Researcher: The target is an amidase from Haloechinothrix, possibly just one domain of it: MSTLSELTCLVLGRPGPHASEEQLAGYFEKVATVHNRLAKEARTVTERETELALAGRIRDRAARLSASAMPVVASH

The starting nanobody, numbered sequentially along its chain, is: QVQLQESGGGVVGPGGSLRLACAFSGRISDYLILAWFRQTPGEERDFVAAIKPRSDRTSYGDFVEGRFTITRDNAKNTVNLQMNFLKPEDTADYYCAAIKQYGETDLYLYWGQGTQVTVSS

Predicted starting complex, target first:
Amino acid sequence: MSTLSELTCLVLGRPGPHASEEQLAGYFEKVATVHNRLAKEARTVTERETELALAGRIRDRAARLSASAMPVVASH
Amino acid sequence: QVQLQESGGGVVGPGGSLRLACAFSGRISDYLILAWFRQTPGEERDFVAAIKPRSDRTSYGDFVEGRFTITRDNAKNTVNLQMNFLKPEDTADYYCAAIKQYGETDLYLYWGQGTQVTVSS
Repeated sequence: MSTLSELTCLVLGRPGPHASEEQLAGYFEKVATVHNRLAKEARTVTERETELALAGRIRDRAARLSASAMPVVASH
Repeated sequence: QVQLQESGGGVVGPGGSLRLACAFSGRISDYLILAWFRQTPGEERDFVAAIKPRSDRTSYGDFVEGRFTITRDNAKNTVNLQMNFLKPEDTADYYCAAIKQYGETDLYLYWGQGTQVTVSS
């Protein structure tokens, strides 16, 4: 499966509106990983930097969702 | 609102050629990926080909074996699939698809309505 086909299939399987933050974070981590691979395959600097920037933004969103998915628990 | 419409399907004999087109409501350069999929009844959609319209990077499904070519035409605002050396197993509904980026991180997939390709002996 090519990198473009993998991305297309990931977006097709995007978690629905009732998905947990953990499920969304996992989805975004996979999408970011695919964009990093697109950057490695890029033939121009502009394409590479575009893919890296998008991968970075998506991974940051995944990290924020993962942090939100952990309950705030006051342990004593 | 994103709208995609396929055309160019039909019936051909084995070894024949067809050219599919996908017309878009927005500029094709605004999309991240433009693609073709195909589907036979009772099966999941199979990847056929993709193009990144801003770089013209392309990818093809393994079954294509060099027989199909995806191209874009900015003047007509279409993405085309030239299909050569068609085989009976290429018989399917062919769908164009597009991925559009909204905002910083959101990617949405849009589908056309499909066009039937039948390769009959």

Modeller: All the structures and changes in binding discussed here are computed, and none is confirmed by measurement.

Researcher: Imagine a binder that differs from the start only by Leu32Phe + Arg57Tyr + Ser59Ile. How would its affinity compare?

Modeller: It is predicted to be lower, so the start remains the working design. Originally, Leu32 in CDR1 grazes the target. In CDR2, Arg57 forms salt bridges with target Glu41 and Glu47, and Ser59 hydrogen-bonds to target Ser2. The replacements cannot reproduce those CDR2 side-chain bonds, but with no reliable placement for the variant, the blame can't be assigned.

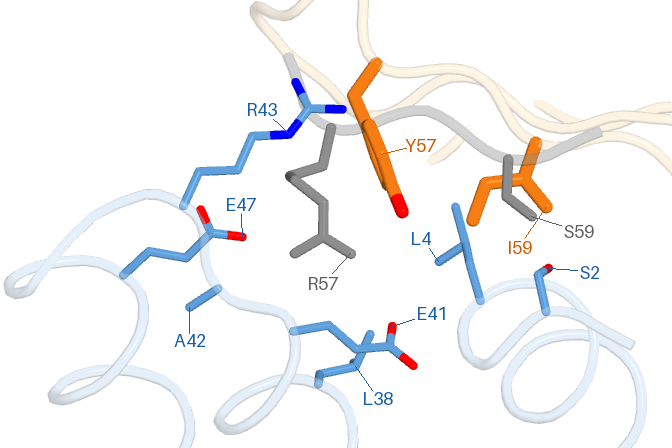
Arg57Tyr and Ser59Ile near target Ser2, Leu4, Glu41 and Glu47, with old side chains gray, new ones orange and target residues blue. In every panel, a dashed line is a polar contact in that particular model; the text goes by what most predictions agree on, which may be fewer bonds.

Researcher: Does the Leu32Thr + Ser59Lys + Leu109Tyr variant retain less affinity than the working design?

Modeller: Yes, it is predicted to retain less. Ser59 is again replaced, and Leu109 in CDR3, which rests against target Leu12, becomes bulkier and more polar. The modelled complex is too uncertain to separate the effects.

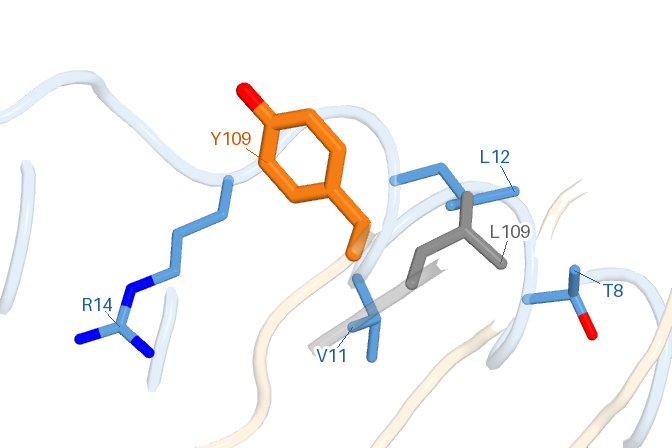
Leu109Tyr beside target Thr8, Val11, Leu12 and Arg14.

Researcher: Does Ser59Phe alone hold the target more tightly?

Modeller: Seemingly not; its predicted grip loosens. The binder's serine lies against target Leu4 while bonding to Ser2. A phenyl ring cannot make that bond and may be too large, though no dependable pose emerges to show it.

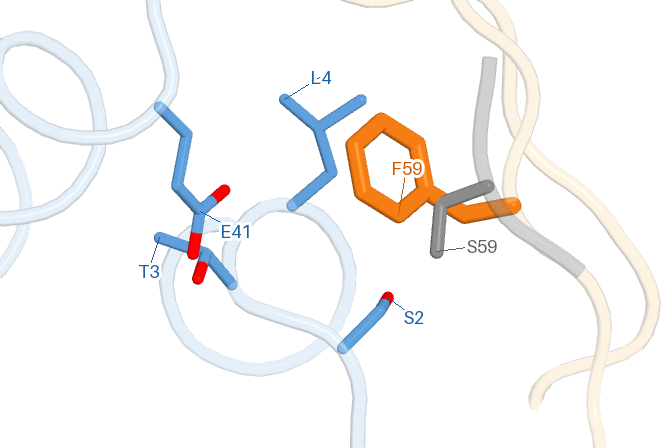
Ser59Phe near target Ser2, Thr3 and Leu4.

Researcher: Suppose the only change is Leu109Ile. How does affinity compare?

Modeller: It is predicted to be comparable, and the working design stays. Both side chains meet target Leu12, so rearranging the same hydrocarbon seems to add nothing. Elsewhere, binder Arg57 stops leaning on target Arg43, at no evident cost.

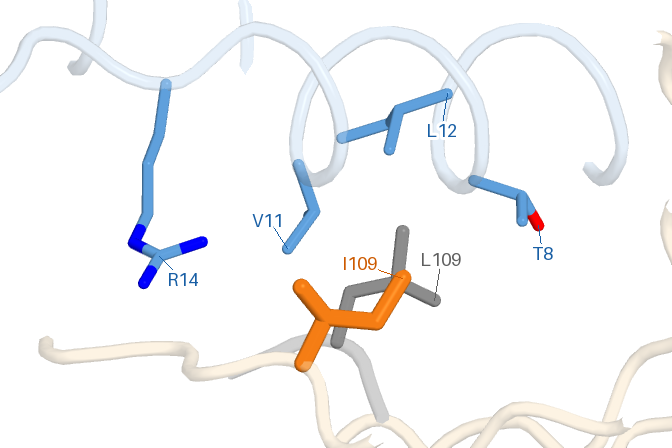
Leu109Ile beside target Thr8, Val11, Leu12 and Arg14.

Researcher: Does Gln101Arg retain less affinity?

Modeller: No, about the same is predicted, and it isn't adopted. This CDR3 position touches target Leu54 either way. Arginine's long stem preserves that contact, but its positive charge lands near the target's Arg57, which may cancel any benefit.

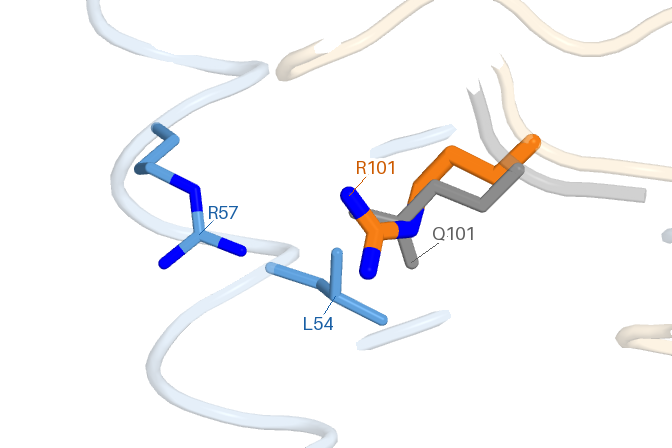
Gln101Arg with target Leu54 and Arg57.

Researcher: Does Ser59Ile, on its own, hold on more tightly?

Modeller: Apparently not; the computed grip weakens. Isoleucine might seem suited to target Leu4, but it lacks the hydroxyl that bonds to Ser2. Its placement is unresolved, so that explanation is tentative. This substitution can evidently do harm without its companions from the first step.

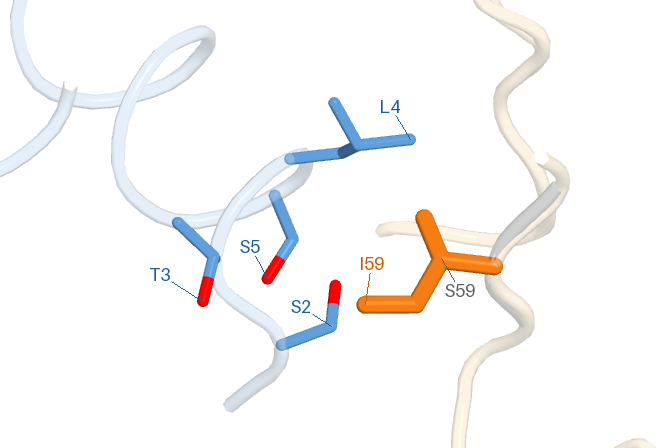
Ser59Ile laid onto the earlier design's pose, near target Ser2, Thr3, Leu4 and Ser5.

Researcher: Picture the working design with just Leu109Met. What happens to affinity?

Modeller: It is predicted to be far higher, and this becomes the working design. Where leucine reaches only target Leu12, methionine also reaches Thr8 and Val11. Its unbranched, flexible chain probably follows this helix surface better. The binder's framework Phe47 also gains contact with target Cys9.

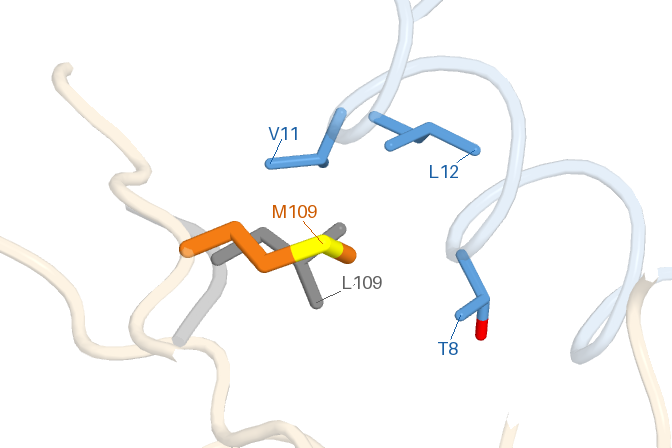
Leu109Met against target Thr8, Val11 and Leu12.

Researcher: With Met109 in place, does Leu32Tyr retain less affinity?

Modeller: No, it is predicted to hold more, and we carry it forward. Leucine only brushes target Leu7 and His35. Tyrosine settles against both and against Glu51, hydrogen-bonding to His35 and Glu51. A ring with a polar tip seems to suit this partly greasy, partly polar site. Binder Tyr108 also gains a hydrogen bond to target Arg14.

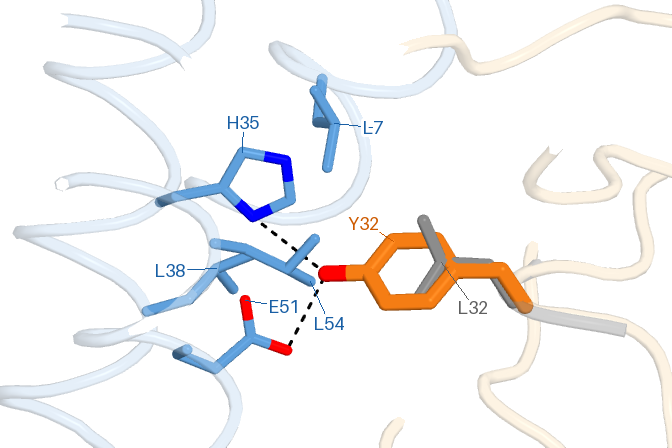
Leu32Tyr among target Leu7, His35, Leu38, Glu51 and Leu54.

Researcher: Does Ile28Thr tighten the hold?

Modeller: Seemingly not; the predicted hold is far looser. Neither residue at this CDR1 position keeps contact with the target. However, binder Tyr32 loses its contacts with target Leu7 and His35, including the His35 hydrogen bond, and a new contact between binder Asp106 and target Phe28 doesn't compensate. Isoleucine may support the loop that presents Tyr32.

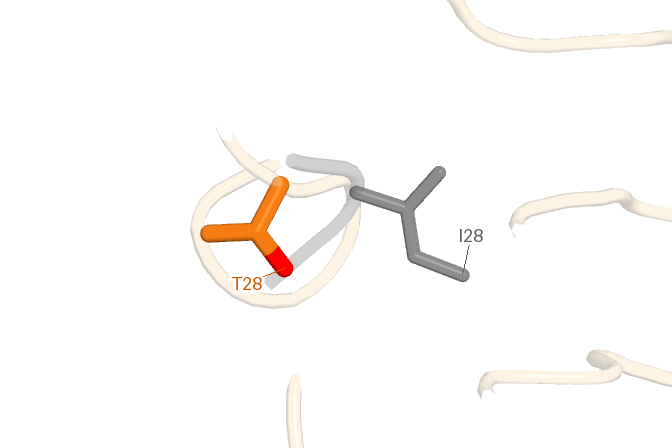
Ile28Thr, with no target residue close enough to be drawn.

Researcher: Imagine changing only Gln101Leu. How would that compare?

Modeller: Higher affinity is predicted, and it joins the working design. Glutamine by now only skims target Leu54 and Arg57, whereas leucine rests firmly against Leu54. Pairing two hydrophobic side chains plausibly explains the gain, which comes even though binder Met109 loses touch with target Thr8.

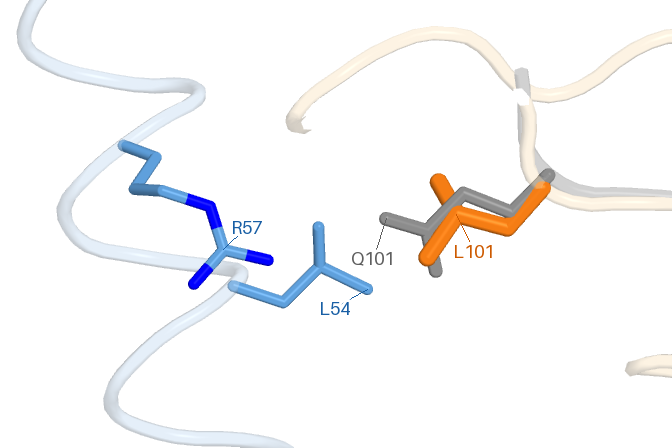
Gln101Leu with target Leu54 and Arg57.

Researcher: Does Glu104Asp retain less affinity?

Modeller: No, the prediction is essentially unchanged, so Glu104 stays. Both versions of this CDR3 residue lie against target Arg57 and hydrogen-bond to it through their backbone, which may explain why side-chain length matters little. Separately, the binder's own Arg57 loses its bond to the target Glu41 backbone and moves from the like-charged Arg43.

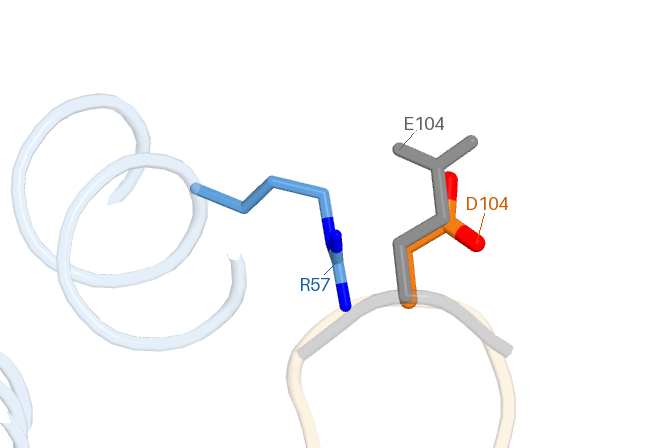
Glu104Asp beside target Arg57.

Researcher: Does Met109Trp hold the target more tightly?

Modeller: It seems not; the modelled grip is much weaker. Tryptophan keeps target Leu12 but trades Val11 for Thr8, and binder Asp106 loses its salt bridge to target Arg14. The rigid rings probably disturb CDR3 where methionine can bend to fit.

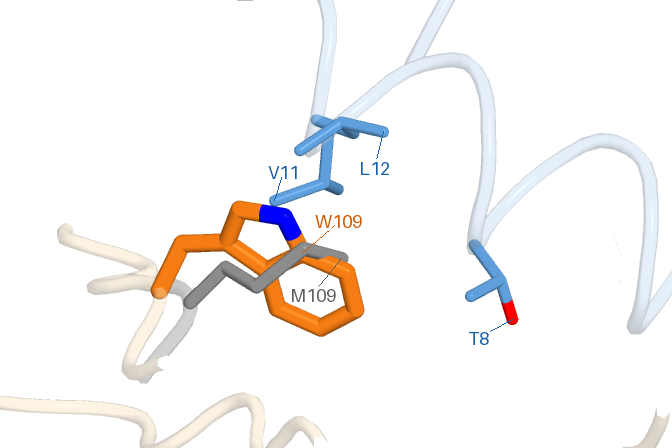
Met109Trp against target Thr8, Val11 and Leu12.

Researcher: Consider Arg57Ser + Glu104Gly + Asp106Glu. How does its affinity compare with the working design's?

Modeller: It is predicted to be lower. Binder Ser57 gives up the salt bridges to target Glu41 and Glu47 and merely grazes Leu4. Gly104 keeps the backbone bond to target Arg57 but no longer nestles against it. Glu106 preserves the salt bridges to target Arg14 and Arg61 and adds contact with Phe28, while binder Tyr108 stops resting against Arg14. No single substitution can be blamed.

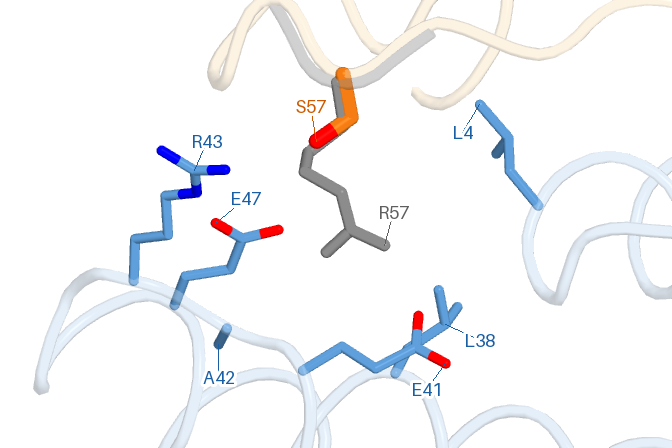
Arg57Ser near target Leu4, Glu41, Arg43 and Glu47.

Researcher: Does Tyr32Phe retain less affinity?

Modeller: Yes, far less is predicted. Removing just the hydroxyl ends the hydrogen bonds to target His35 and Glu51, and the ring no longer stays in contact. Binder Glu104 and Thr105 also lose target Arg57, and scattered new contacts don't make up for it. The hydroxyl appears to anchor the ring.

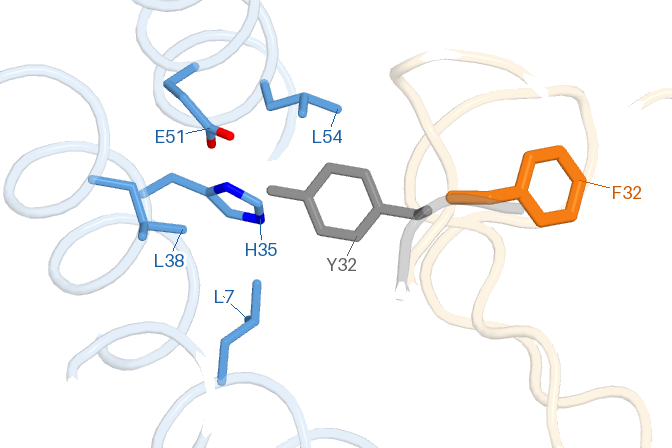
Tyr32Phe among target Leu7, His35, Leu38, Glu51 and Leu54.

Researcher: Does Ser59Leu strengthen the hold?

Modeller: Seemingly not; the computed hold weakens sharply. Leucine touches target Ser2 and Leu4 but forms no hydrogen bond. Binder Ile33, Phe47 and Ala50 also lose contact with target Leu7, Cys9 and Leu4, respectively. Taken with phenylalanine and isoleucine, this suggests the position needs something small and polar.

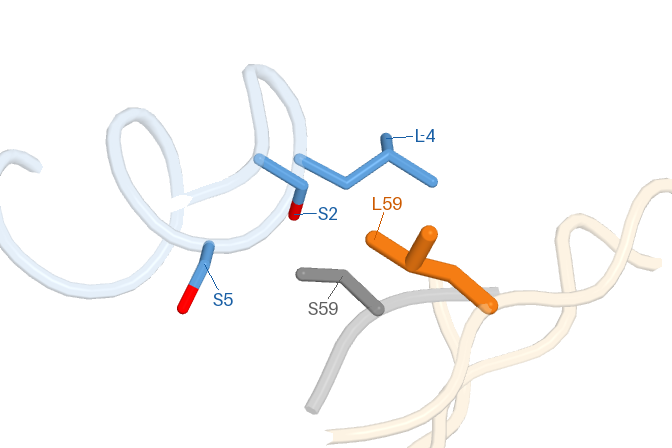
Ser59Leu with target Ser2, Leu4 and Ser5.

Researcher: Imagine Ile33Pro + Lys52Arg + Leu107Asp. How would that affinity compare?

Modeller: It is predicted to be far lower. In the working design, Ile33 in CDR1 covers target Leu4 and Leu7, Lys52 in CDR2 forms a salt bridge with Glu51, and Leu107 in CDR3 meets Val11. Proline could distort the backbone, and aspartate brings charge to a hydrophobic patch. Without a trustworthy pose or separate variants, these remain guesses.

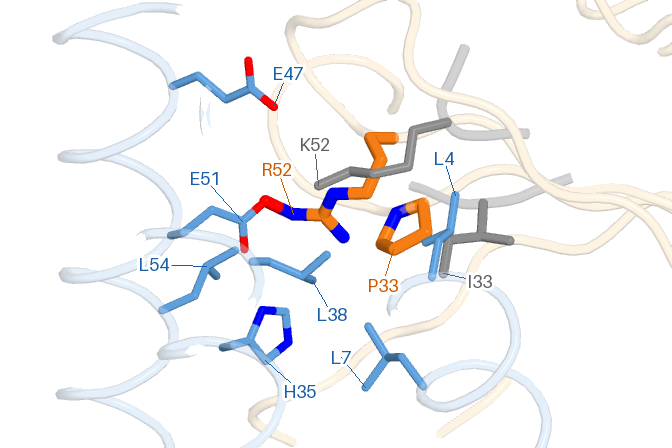
Lys52Arg and Ile33Pro near target Leu4, Leu7, Glu47 and Glu51.

Researcher: Does Ala35Ser retain less affinity?

Modeller: Yes, much less, by prediction. Either residue at this CDR1 position only brushes target Thr8, so the local contact doesn't explain it. As with Ile28Thr, binder Tyr32 comes away from target Leu7 and His35, despite gains around CDR3. The added hydroxyl may disturb how CDR1 sits.

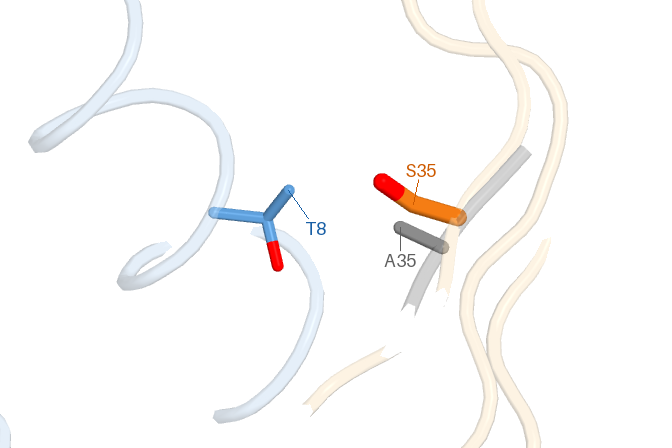
Ala35Ser beside target Thr8.

Researcher: Does Arg54Ser + Arg57Ser + Tyr102Val hold on more tightly?

Modeller: Seemingly yes; the predicted grip improves, and this becomes the working design. In CDR2, Ser54 hydrogen-bonds to target Glu47, whereas Arg54 has no lasting contact. Ser57 gives up its predecessor's salt bridges, but also removes a positive charge near target Arg43. CDR3 position 102 makes no persistent contact either way, and binder Ser59 gains target Ser5. The credit belongs to the combination, especially as Arg57Ser also appears in a weaker variant.

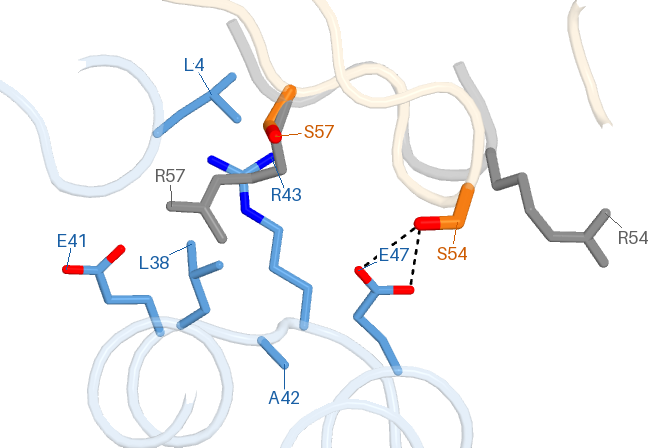
Arg57Ser and Arg54Ser near target Leu4, Glu41, Arg43 and Glu47.

Researcher: Which design is best overall?

Modeller: That last one, with a confidently modelled interface and far higher predicted affinity than the start. It carries Leu32Tyr + Arg54Ser + Arg57Ser + Gln101Leu + Tyr102Val + Leu109Met: QVQLQESGGGVVGPGGSLRLACAFSGRISDYYILAWFRQTPGEERDFVAAIKPSSDSTSYGDFVEGRFTITRDNAKNTVNLQMNFLKPEDTADYYCAAIKLVGETDLYMYWGQGTQVTVSS

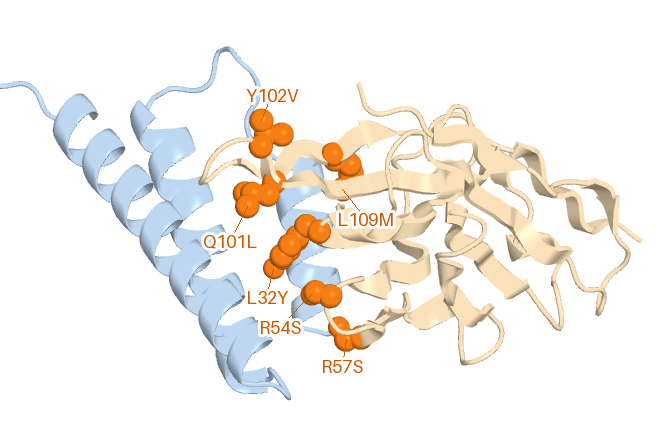
The final complex, with the target pale blue, the binder pale orange and side chains that differ from the start as orange spheres.

Researcher: What does this target want from a binder?

Modeller: The predictions favor hydrophobic cover along the target helix from Leu4 to Leu12, supplied by binder Ile33, Phe37, Phe47, Ala50, Ile99, Leu107, Met109 and Trp111. At 109, flexible methionine does best. At 101, leucine suits target Leu54.

Around that surface, they favor well-placed polar groups. Binder Tyr32 needs its hydroxyl for target His35 and Glu51, and Ser59 bonds to target Ser2. In the final model, binder Lys52 pairs with target Glu47 and Glu51, and Ser54 also bonds to Glu47. Binder Glu104, Thr105, Asp106 and Tyr108 engage the target's Arg14, Arg57 and Arg61, with aspartate serving equally at 104. The salt bridges from binder position 57 appear dispensable in the final combination.

The predictions argue against larger hydrophobic residues at 59, tryptophan at 109 and phenylalanine at 32. They also discourage polar replacements for binder Ile28 and Ala35, which hardly meet the target yet seem to keep Tyr32 in place.